Designing an antibody Fv against a Calicophoron daubneyi DUF3421 domain-containing protein

The target is a DUF3421 domain-containing protein from Calicophoron daubneyi.

Target sequence: MGLTWESDSDGHVPDNAISVGDGVYVARMRQSGDLIPGKVVPDNDKAYCCYGGREYEHTRYEVLCNEGSRRYDWVADSDGHVPDDAVEAGRSSQGDKIYIARSRINGEPVVGKVQDGLDCAYFPYGGEEHVKTNYEVLVTRD

Starting Fv, with heavy (H:) and light (L:) chains each numbered sequentially: VH: EVQLQQSGPELVQPGASVKISCKTSGYDFTRYLMHWVKQSHGKSLEWIGGIQPKDDFISYKQSFKDKATLTVDKSSSTAYMELNSLTSEDSAVYYCATRKLKYWGQGTLVTVSA VL: DILLTQSPAILSVSPGERVSFSCRASQSIDIDLHWFQQRINGSPRLLIEYATKLASGIPSRFSGSGSGTDFTLTINSVESEDIADYYCQQSDELPWTFGSGTKLEIK

Predicted starting complex, target first:
């Protein structure tokens, strides 16, 4: 397993952090009893996730890093589906698996979640939780 | 077979409230957002809001935040929309719809008498 | 909110003719544009999802094209049962929005 979750804070990211472009990196953090993937934006000194219609700011988080040069890809999916090779980032308080999604909002890259048993992806942006029915999922490759 | 069965038409006075039901069957109620859509006579469709039956997600179009309240009852697979403080501008057909608007209820006519 | 502008408001064609409906978004919505048919006294019916994907049970005379801001619904050979209003709808962001509609009339 070449992908690792590394603790960081205050907008910092480790050297091998996975970027989605434009100074945005993949993170996860605990919110409302869930462990939720989201984004860290070093220029803002903060990470972000979404839950219950809102975006939440975090100054402590884990960053997804590629220490072993593991092959990974972003694969298009829709309607709450994920590919078999999807990276599990966390879980809901009810035990549902949560996967890493990316998309764009207003031309900006965003990172969010697809949760088992739901029908869309959710993304933190502009203080709100956004819904996308079409998105990309982070998968590992052999 | 997926079915969304809405409650019957309502004729109400201004200032009243109405609660429309949308009873569902034939699919996993908790997996899909339930959406509500307004259609005034001879006009286009307007998204009111959506609710995720499984978690705390609810979203409203801004113009409906003080007008509509969305709830669900998971045990009966039923979604509800309450409209408050009705005026003649609220007279319309109201739809529930799910699975990215693939399945629609038959609509509920609300008429607010002058 | 994303504005969807449909044109024209009314299309009047003869049976068997090809007809196209236009929908323009106020900002790029990639392929997150869907088309609906609504016959008189009926609920909306999904025709096309994600700009080009024909919905299950919809006749192959219907097709969709476009991405970004400009989208088209086409009926290759109009039939009398196609008399209806047609709406585009975007799912790129909440609130979801619909176009104002195009009425199809058959001469």

All structures and binding effects described here are computed, and none has been measured.

The first variant, H:Asp28Thr/H:Asp56Phe, has stronger predicted binding than the starting design. Position H:28, in CDR-H1, makes no stable contact with either side chain. In CDR-H2, H:Asp56 hydrogen-bonds to target Tyr51, whereas the phenylalanine only grazes Tyr51 and Gly52, and H:Gln52 loses its contact with target Leu118. These contacts do not explain the gain, though shedding negative charge may help against an acidic target. Both mutations enter the template, the best design so far, on which the next variant is built.

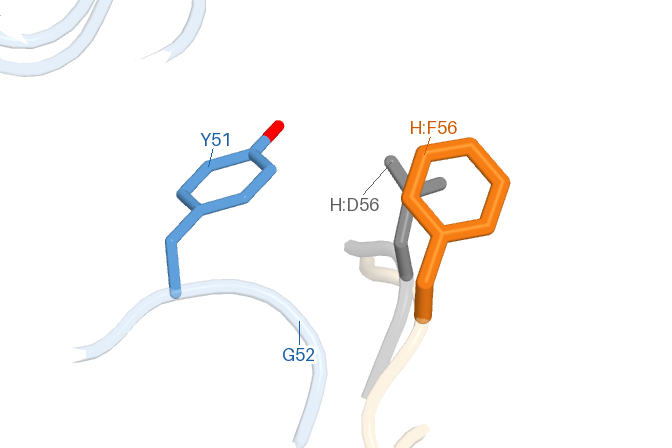
H:Asp56Phe beside target Tyr51 and Gly52, with the old side chain gray, the new one orange and target residues blue. Here and below, any dashes link polar atoms that lie close in one sampled model; the text goes by what most predictions agree on, which may be fewer bonds.

With H:Lys100Arg, in CDR-H3, predicted binding becomes much stronger. Both lysine and arginine form a salt bridge with target Asp79 and rest against Thr133. Since the partners stay the same, the gain may come from geometry: arginine's flat guanidinium group can engage a carboxylate in ways that lysine's amine cannot. This mutation is made alone, so the credit is its own, and it joins the template.

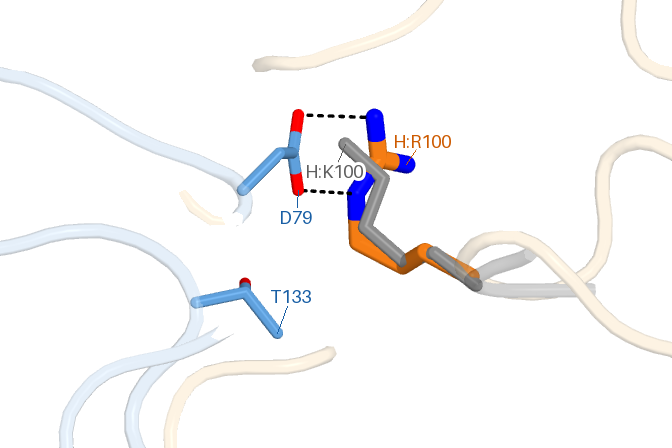
H:Lys100Arg with target Asp79 and Thr133.

H:Arg31Leu/L:Ser91His makes predicted binding much weaker. The leucine, in CDR-H1, keeps arginine's contacts with target Gly117 and Leu118 and its backbone hydrogen bond to Asp119. The histidine, in CDR-L3, still hydrogen-bonds to target Thr133. Nearby, H:Leu33 loses its backbone bond to Asp119, while H:Arg100 gains a salt bridge there. The loop may have shifted or may miss its positive charge, but the contacts give no clear cause. The template stays as it is.

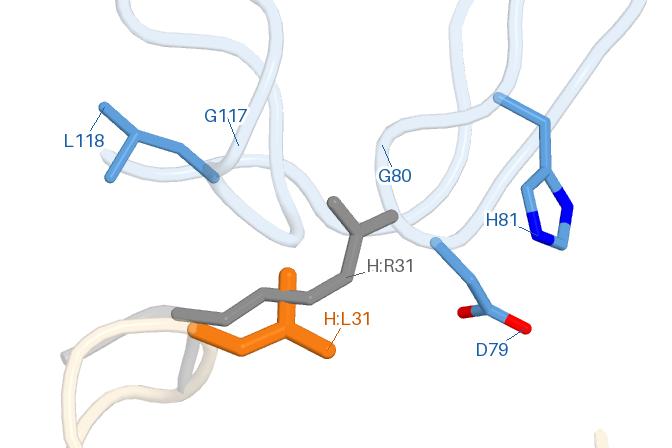
H:Arg31Leu near target Asp79, Gly117 and Leu118.

Lengthening two aspartates in L:Asp32Glu/L:Asp92Glu leaves predicted binding far weaker. In CDR-L1, position L:32 trades its hydrogen bond to target Asn134 for one to Thr133, while still touching Asn134. In CDR-L3, L:Glu92 retains the salt bridge and backbone bond to target Lys132. The charges are unchanged, so the longer, more flexible side chains may simply fit less well. Neither is kept.

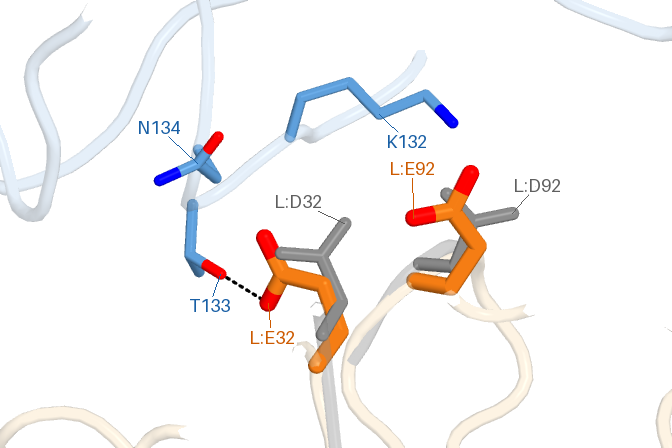
L:Asp32Glu and L:Asp92Glu with target Lys132, Thr133 and Asn134.

For H:Phe56Gly/H:Arg100Lys, predicted binding is much weaker. Glycine gives up the contact that H:Phe56 makes with target Tyr51 in the template's model, while lysine still bridges to Asp79 and touches Thr133. The loss agrees with the earlier advantage of arginine over lysine, although the glycine may add to it. The template keeps phenylalanine and arginine.

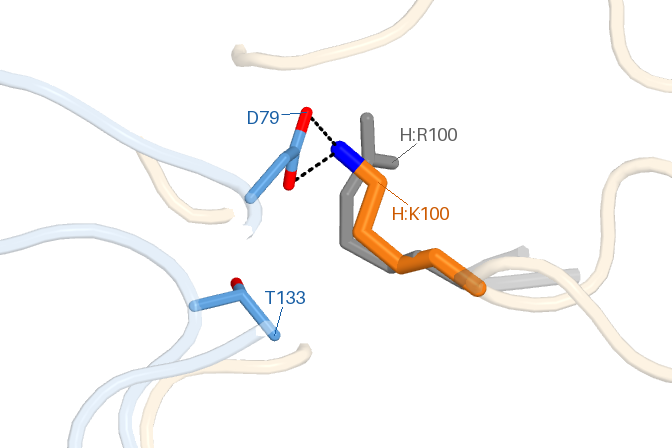
H:Arg100Lys with target Asp79 and Thr133.

H:Arg31Lys/H:Tyr32Arg weakens predicted binding sharply. The lysine touches target Gly117 but lacks the Leu118 contact and the backbone bond to Asp119. H:Arg32 lies against Asp119, as the tyrosine does, without forming a salt bridge. Placing a positive charge near an acid evidently does not ensure a pairing, and the pair of changes may unseat CDR-H1. Both are discarded.

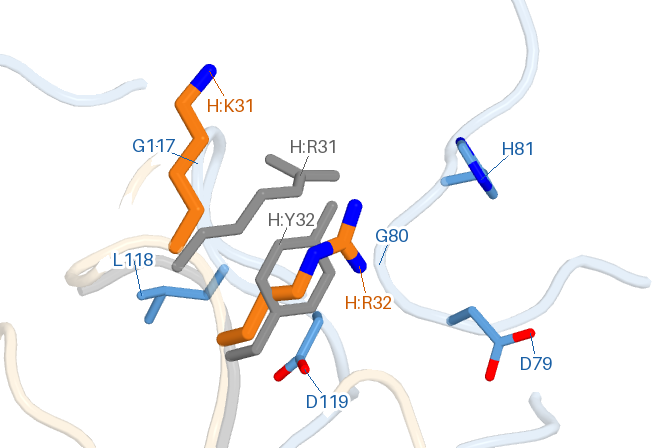
H:Arg31Lys and H:Tyr32Arg near target Gly117, Leu118 and Asp119.

Predicted binding is far weaker with H:Phe57Trp/L:Tyr50His, and the complex can no longer be modelled reliably. In the template, H:Phe57 of CDR-H2 sits against target Tyr122, Glu129 and Val131. L:Tyr50 of CDR-L2 contacts Ser78, Asp79 and Asn134, and hydrogen-bonds to Asp79 and to the side chain and backbone of Thr133. Tryptophan may be too bulky and histidine too short, but the new contacts are unknown. The template is unchanged.

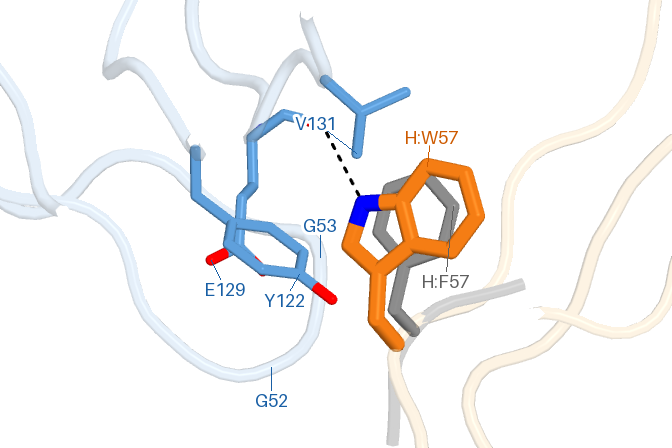
H:Phe57Trp near target Tyr122, Glu129 and Val131.

The variant H:Phe56Met/H:Arg100Gly shows weaker predicted binding and is set aside. Methionine does not hold the contact with target Tyr51. Glycine forfeits the Asp79 salt bridge and the Thr133 contact, and only brushes Asp119, while H:Arg31 gains a hydrogen bond to the backbone of Leu118. The drop is smaller than with H:Phe56Gly/H:Arg100Lys, which keeps the salt bridge, so that bridge alone cannot account for these outcomes.

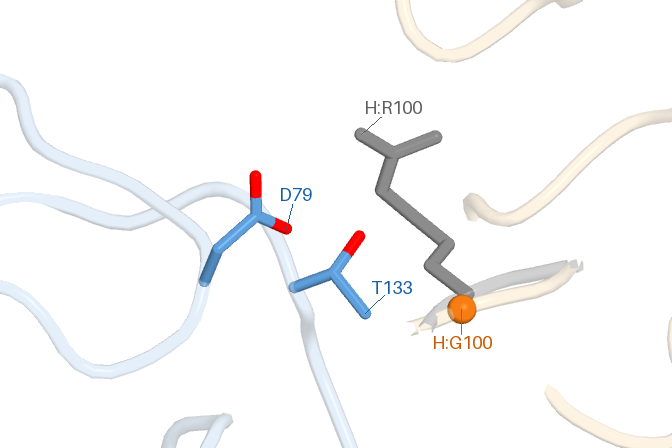
H:Arg100Gly with target Asp79 and Thr133.

H:Leu33Ile/H:Phe56Trp leaves predicted binding about the same. Isoleucine, in CDR-H1, preserves the backbone bond to target Asp119 but loses leucine's contact with Val131. Tryptophan leans on Tyr51, as phenylalanine does. Both swaps seem tolerated, unless their effects cancel, and with no gain the template stands.

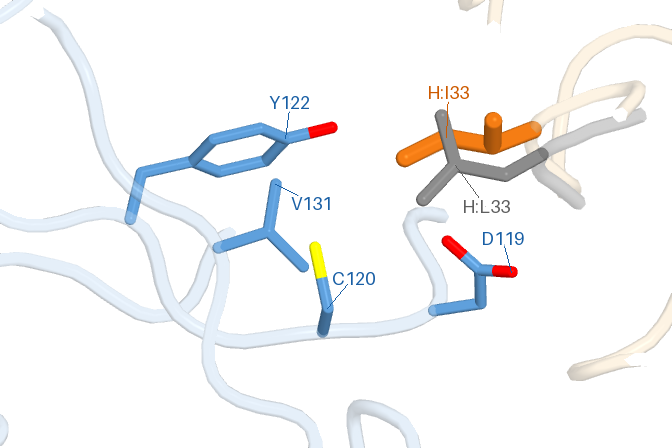
H:Leu33Ile near target Asp119, Tyr122 and Val131.

Introducing H:Leu33Asn/L:Asp32Asn gives much weaker predicted binding. H:Asn33 adds a hydrogen bond to target Asp119 but leaves Val131, and L:Asn32 loses the hydrogen bond to Asn134. The neighbors rearrange too: H:Phe57 moves from Val131 toward Gly52, and H:Arg31 loses its backbone bond to Asp119, though it gains a bond to the Leu118 backbone. A small polar residue may suit the greasy surface around Val131 poorly, and L:32 may need its charge. Neither mutation is retained.

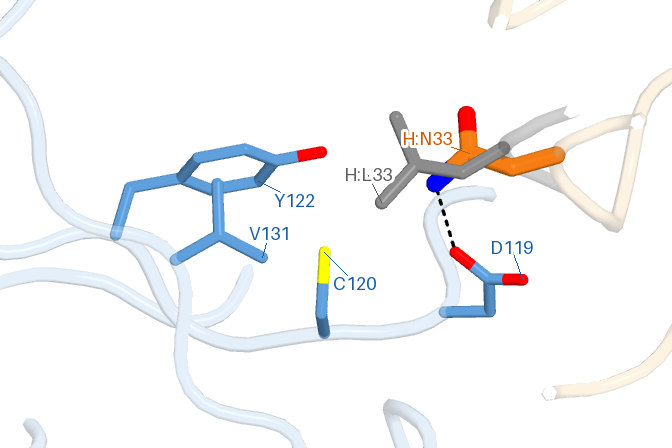
H:Leu33Asn near target Asp119, Tyr122 and Val131.

With H:Phe57Ile/L:Asp30Gln, predicted binding is again far weaker. Isoleucine reaches only target Gly52, abandoning Tyr122, Glu129 and Val131. H:Leu33 also loses Val131, and H:Arg31 loses its Leu118 contact and backbone bond to Asp119. In CDR-L1, L:Gln30 gives up only a faint touch on Asn134. The missing phenyl ring is therefore the likelier cause, though it is not tested alone. The template is retained.

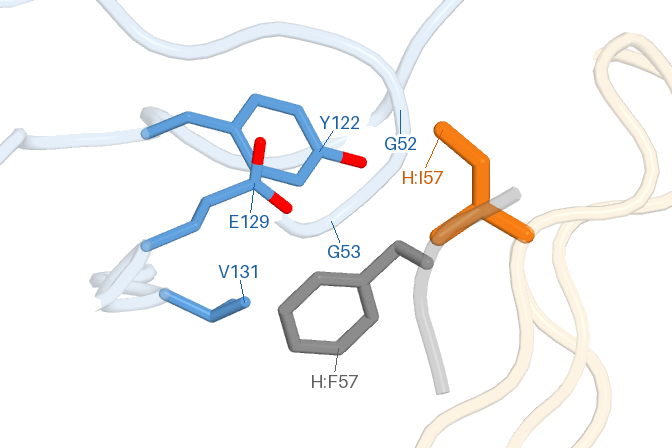
H:Phe57Ile near target Gly52, Tyr122, Glu129 and Val131.

H:Leu33Lys/H:Gln52Tyr yields much weaker predicted binding and no trustworthy model of the complex. In the template, H:Leu33 meets target Val131, and H:Gln52 of CDR-H2 skims Leu118, Asp119 and Tyr122. Lysine could put a charge against a nonpolar surface, and tyrosine could crowd the same region, but neither idea can be checked here. Both mutations are dropped.

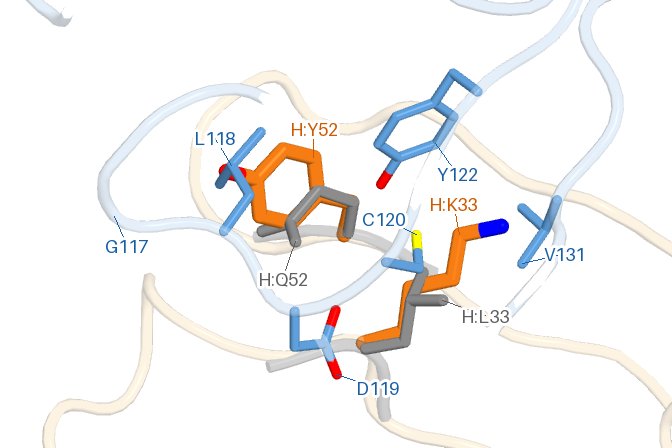
H:Leu33Lys and H:Gln52Tyr, overlaid on the template's pose, near target Leu118, Asp119, Tyr122 and Val131.

Combining H:Arg31Lys/L:Asp92Thr makes predicted binding far weaker. This time the lysine keeps the contacts with target Gly117, Leu118 and Asp119, but H:Leu33 loses its backbone bond to Asp119. Threonine holds the backbone bond to target Lys132 and, being neutral, cannot form the salt bridge. Either loss could contribute, and the template stays.

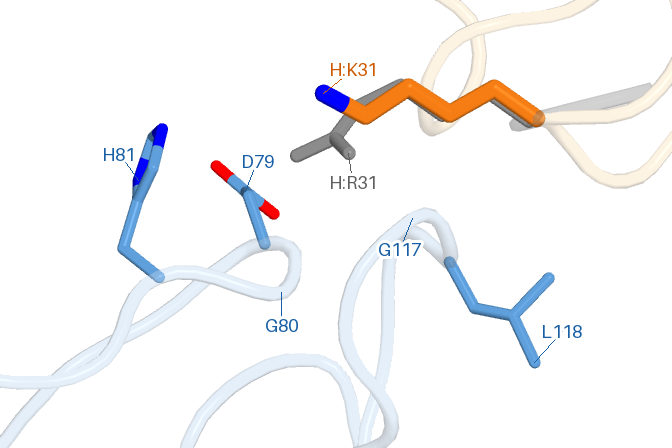
H:Arg31Lys near target Asp79, Gly117 and Leu118.

Predicted binding is weaker for H:Phe56Trp/L:Asp92Ala. Here the tryptophan leaves target Tyr51 and only grazes Gly52, while alanine keeps the backbone bond to Lys132 without the salt bridge. Because H:Trp56 seemed tolerated earlier, the missing bridge is the more plausible cause. The milder drop also hints that lysine contributed to the larger one in H:Arg31Lys/L:Asp92Thr. This variant is not carried forward.

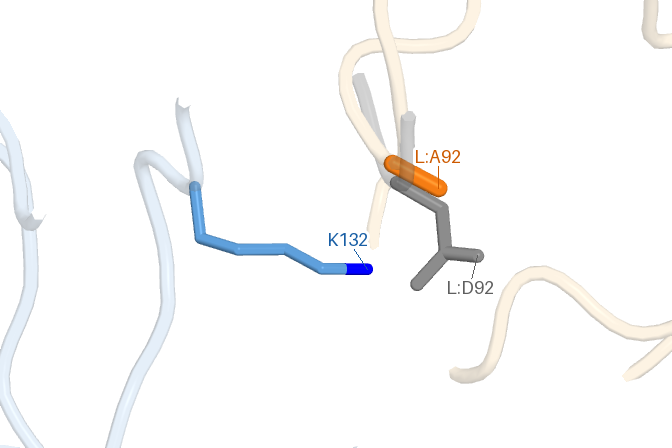
L:Asp92Ala with target Lys132.

H:Arg31His/L:Leu94Ser results in much weaker predicted binding. Histidine keeps target Gly117 and the backbone bond to Asp119 but loses Leu118. In CDR-L3, serine no longer reaches Val131, which the leucine covers. Both changes remove contact with a hydrophobic target side chain, which may explain the loss. The template remains in place.

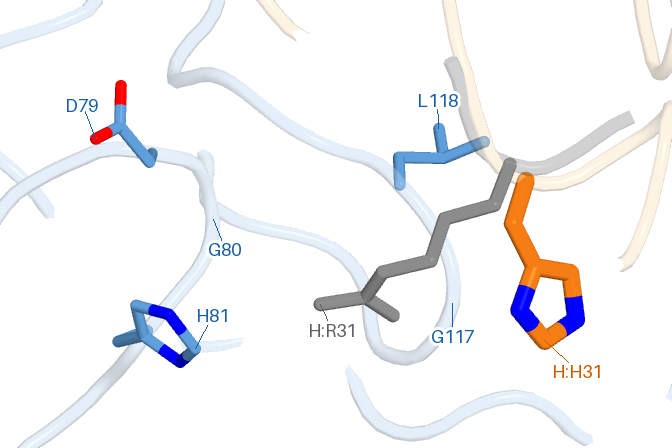
H:Arg31His near target Asp79, Gly117 and Leu118.

H:Leu33Trp/L:Leu94Phe gives stronger predicted binding. Tryptophan keeps the backbone bond to target Asp119 and the contact with Val131, and adds a hydrogen bond to Tyr122. L:Phe94 also rests on Val131, and H:Arg31 gains a bond to the Leu118 backbone. The larger rings may enclose Val131 more fully, with the indole NH supplying a polar link that leucine lacks. Their separate contributions are unknown, and both join the template.

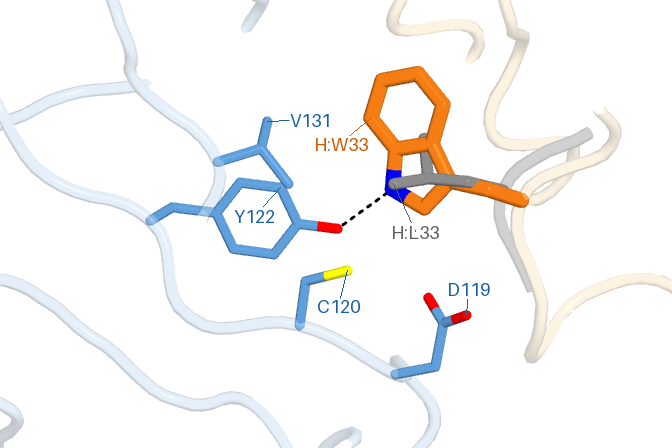
H:Leu33Trp near target Asp119, Tyr122 and Val131.

For H:Tyr32Asp/L:Tyr50Arg, predicted binding is much weaker, and the Fv has no dependable modelled position. The aspartate replaces a ring that lies against target Asp119, so it may bring like charges together. Arginine could in principle pair with Asp79, but may not reproduce the fit of L:Tyr50 among Ser78, Asp79, Thr133 and Asn134. Neither is adopted.

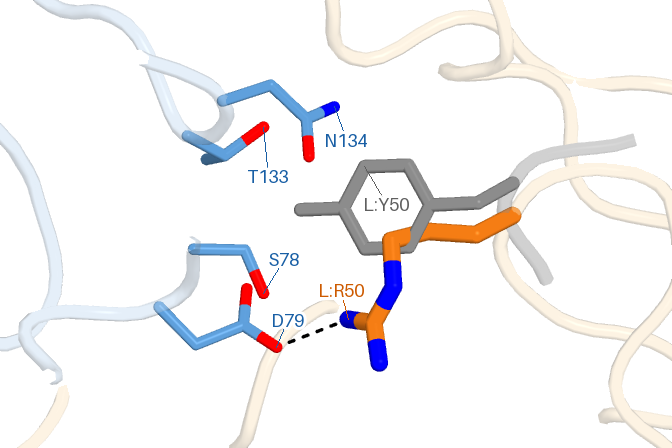
L:Tyr50Arg near target Ser78, Asp79, Thr133 and Asn134.

The best design overall carries H:Asp28Thr/H:Leu33Trp/H:Asp56Phe/H:Lys100Arg/L:Leu94Phe. Its predicted binding is much stronger than that of the starting design, and its interface is modelled with confidence.

Final Fv: VH: EVQLQQSGPELVQPGASVKISCKTSGYTFTRYWMHWVKQSHGKSLEWIGGIQPKDFFISYKQSFKDKATLTVDKSSSTAYMELNSLTSEDSAVYYCATRRLKYWGQGTLVTVSA VL: DILLTQSPAILSVSPGERVSFSCRASQSIDIDLHWFQQRINGSPRLLIEYATKLASGIPSRFSGSGSGTDFTLTINSVESEDIADYYCQQSDEFPWTFGSGTKLEIK

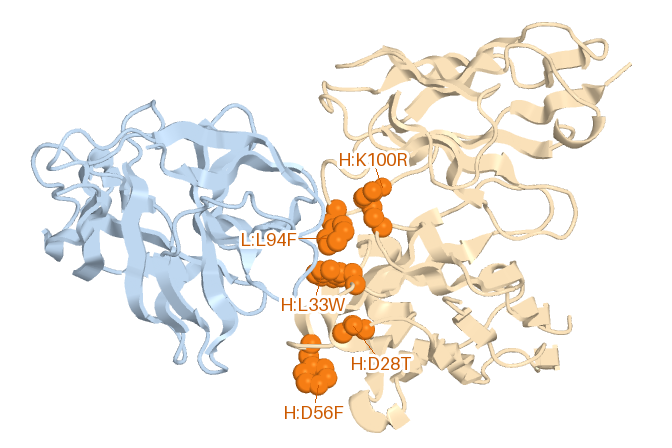
The whole final complex, with the target pale blue, the binder pale orange and side chains that differ from the start as orange spheres.

The predictions favor a binder that surrounds target Val131 and Tyr122 with aromatic side chains: tryptophan at H:33 and phenylalanine at H:57 and L:94. At target Asp79 and Thr133 they favor arginine at H:100, the only gain traced to a single mutation, along with tyrosine at L:50 and serine at L:91. Short acidic side chains at L:92 and L:32 suit target Lys132 and Asn134. Along the target loop from Gly117 to Asp119, arginine at H:31 and tyrosine at H:32 are preferred, with the backbone bonds from CDR-H1 intact. H:Lys54 pairs with target Asp96 but is never varied. An aromatic at H:56 appears acceptable, although it makes no firm contact in the final model.

The predictions argue against small polar or charged residues facing Val131, against lengthening or neutralizing L:Asp32 and L:Asp92, and against replacing H:Arg31, H:Tyr32, H:Phe57 or L:Tyr50, even with similar residues. These warnings come from paired mutations, so they are firmer for the combinations tried than for any one position.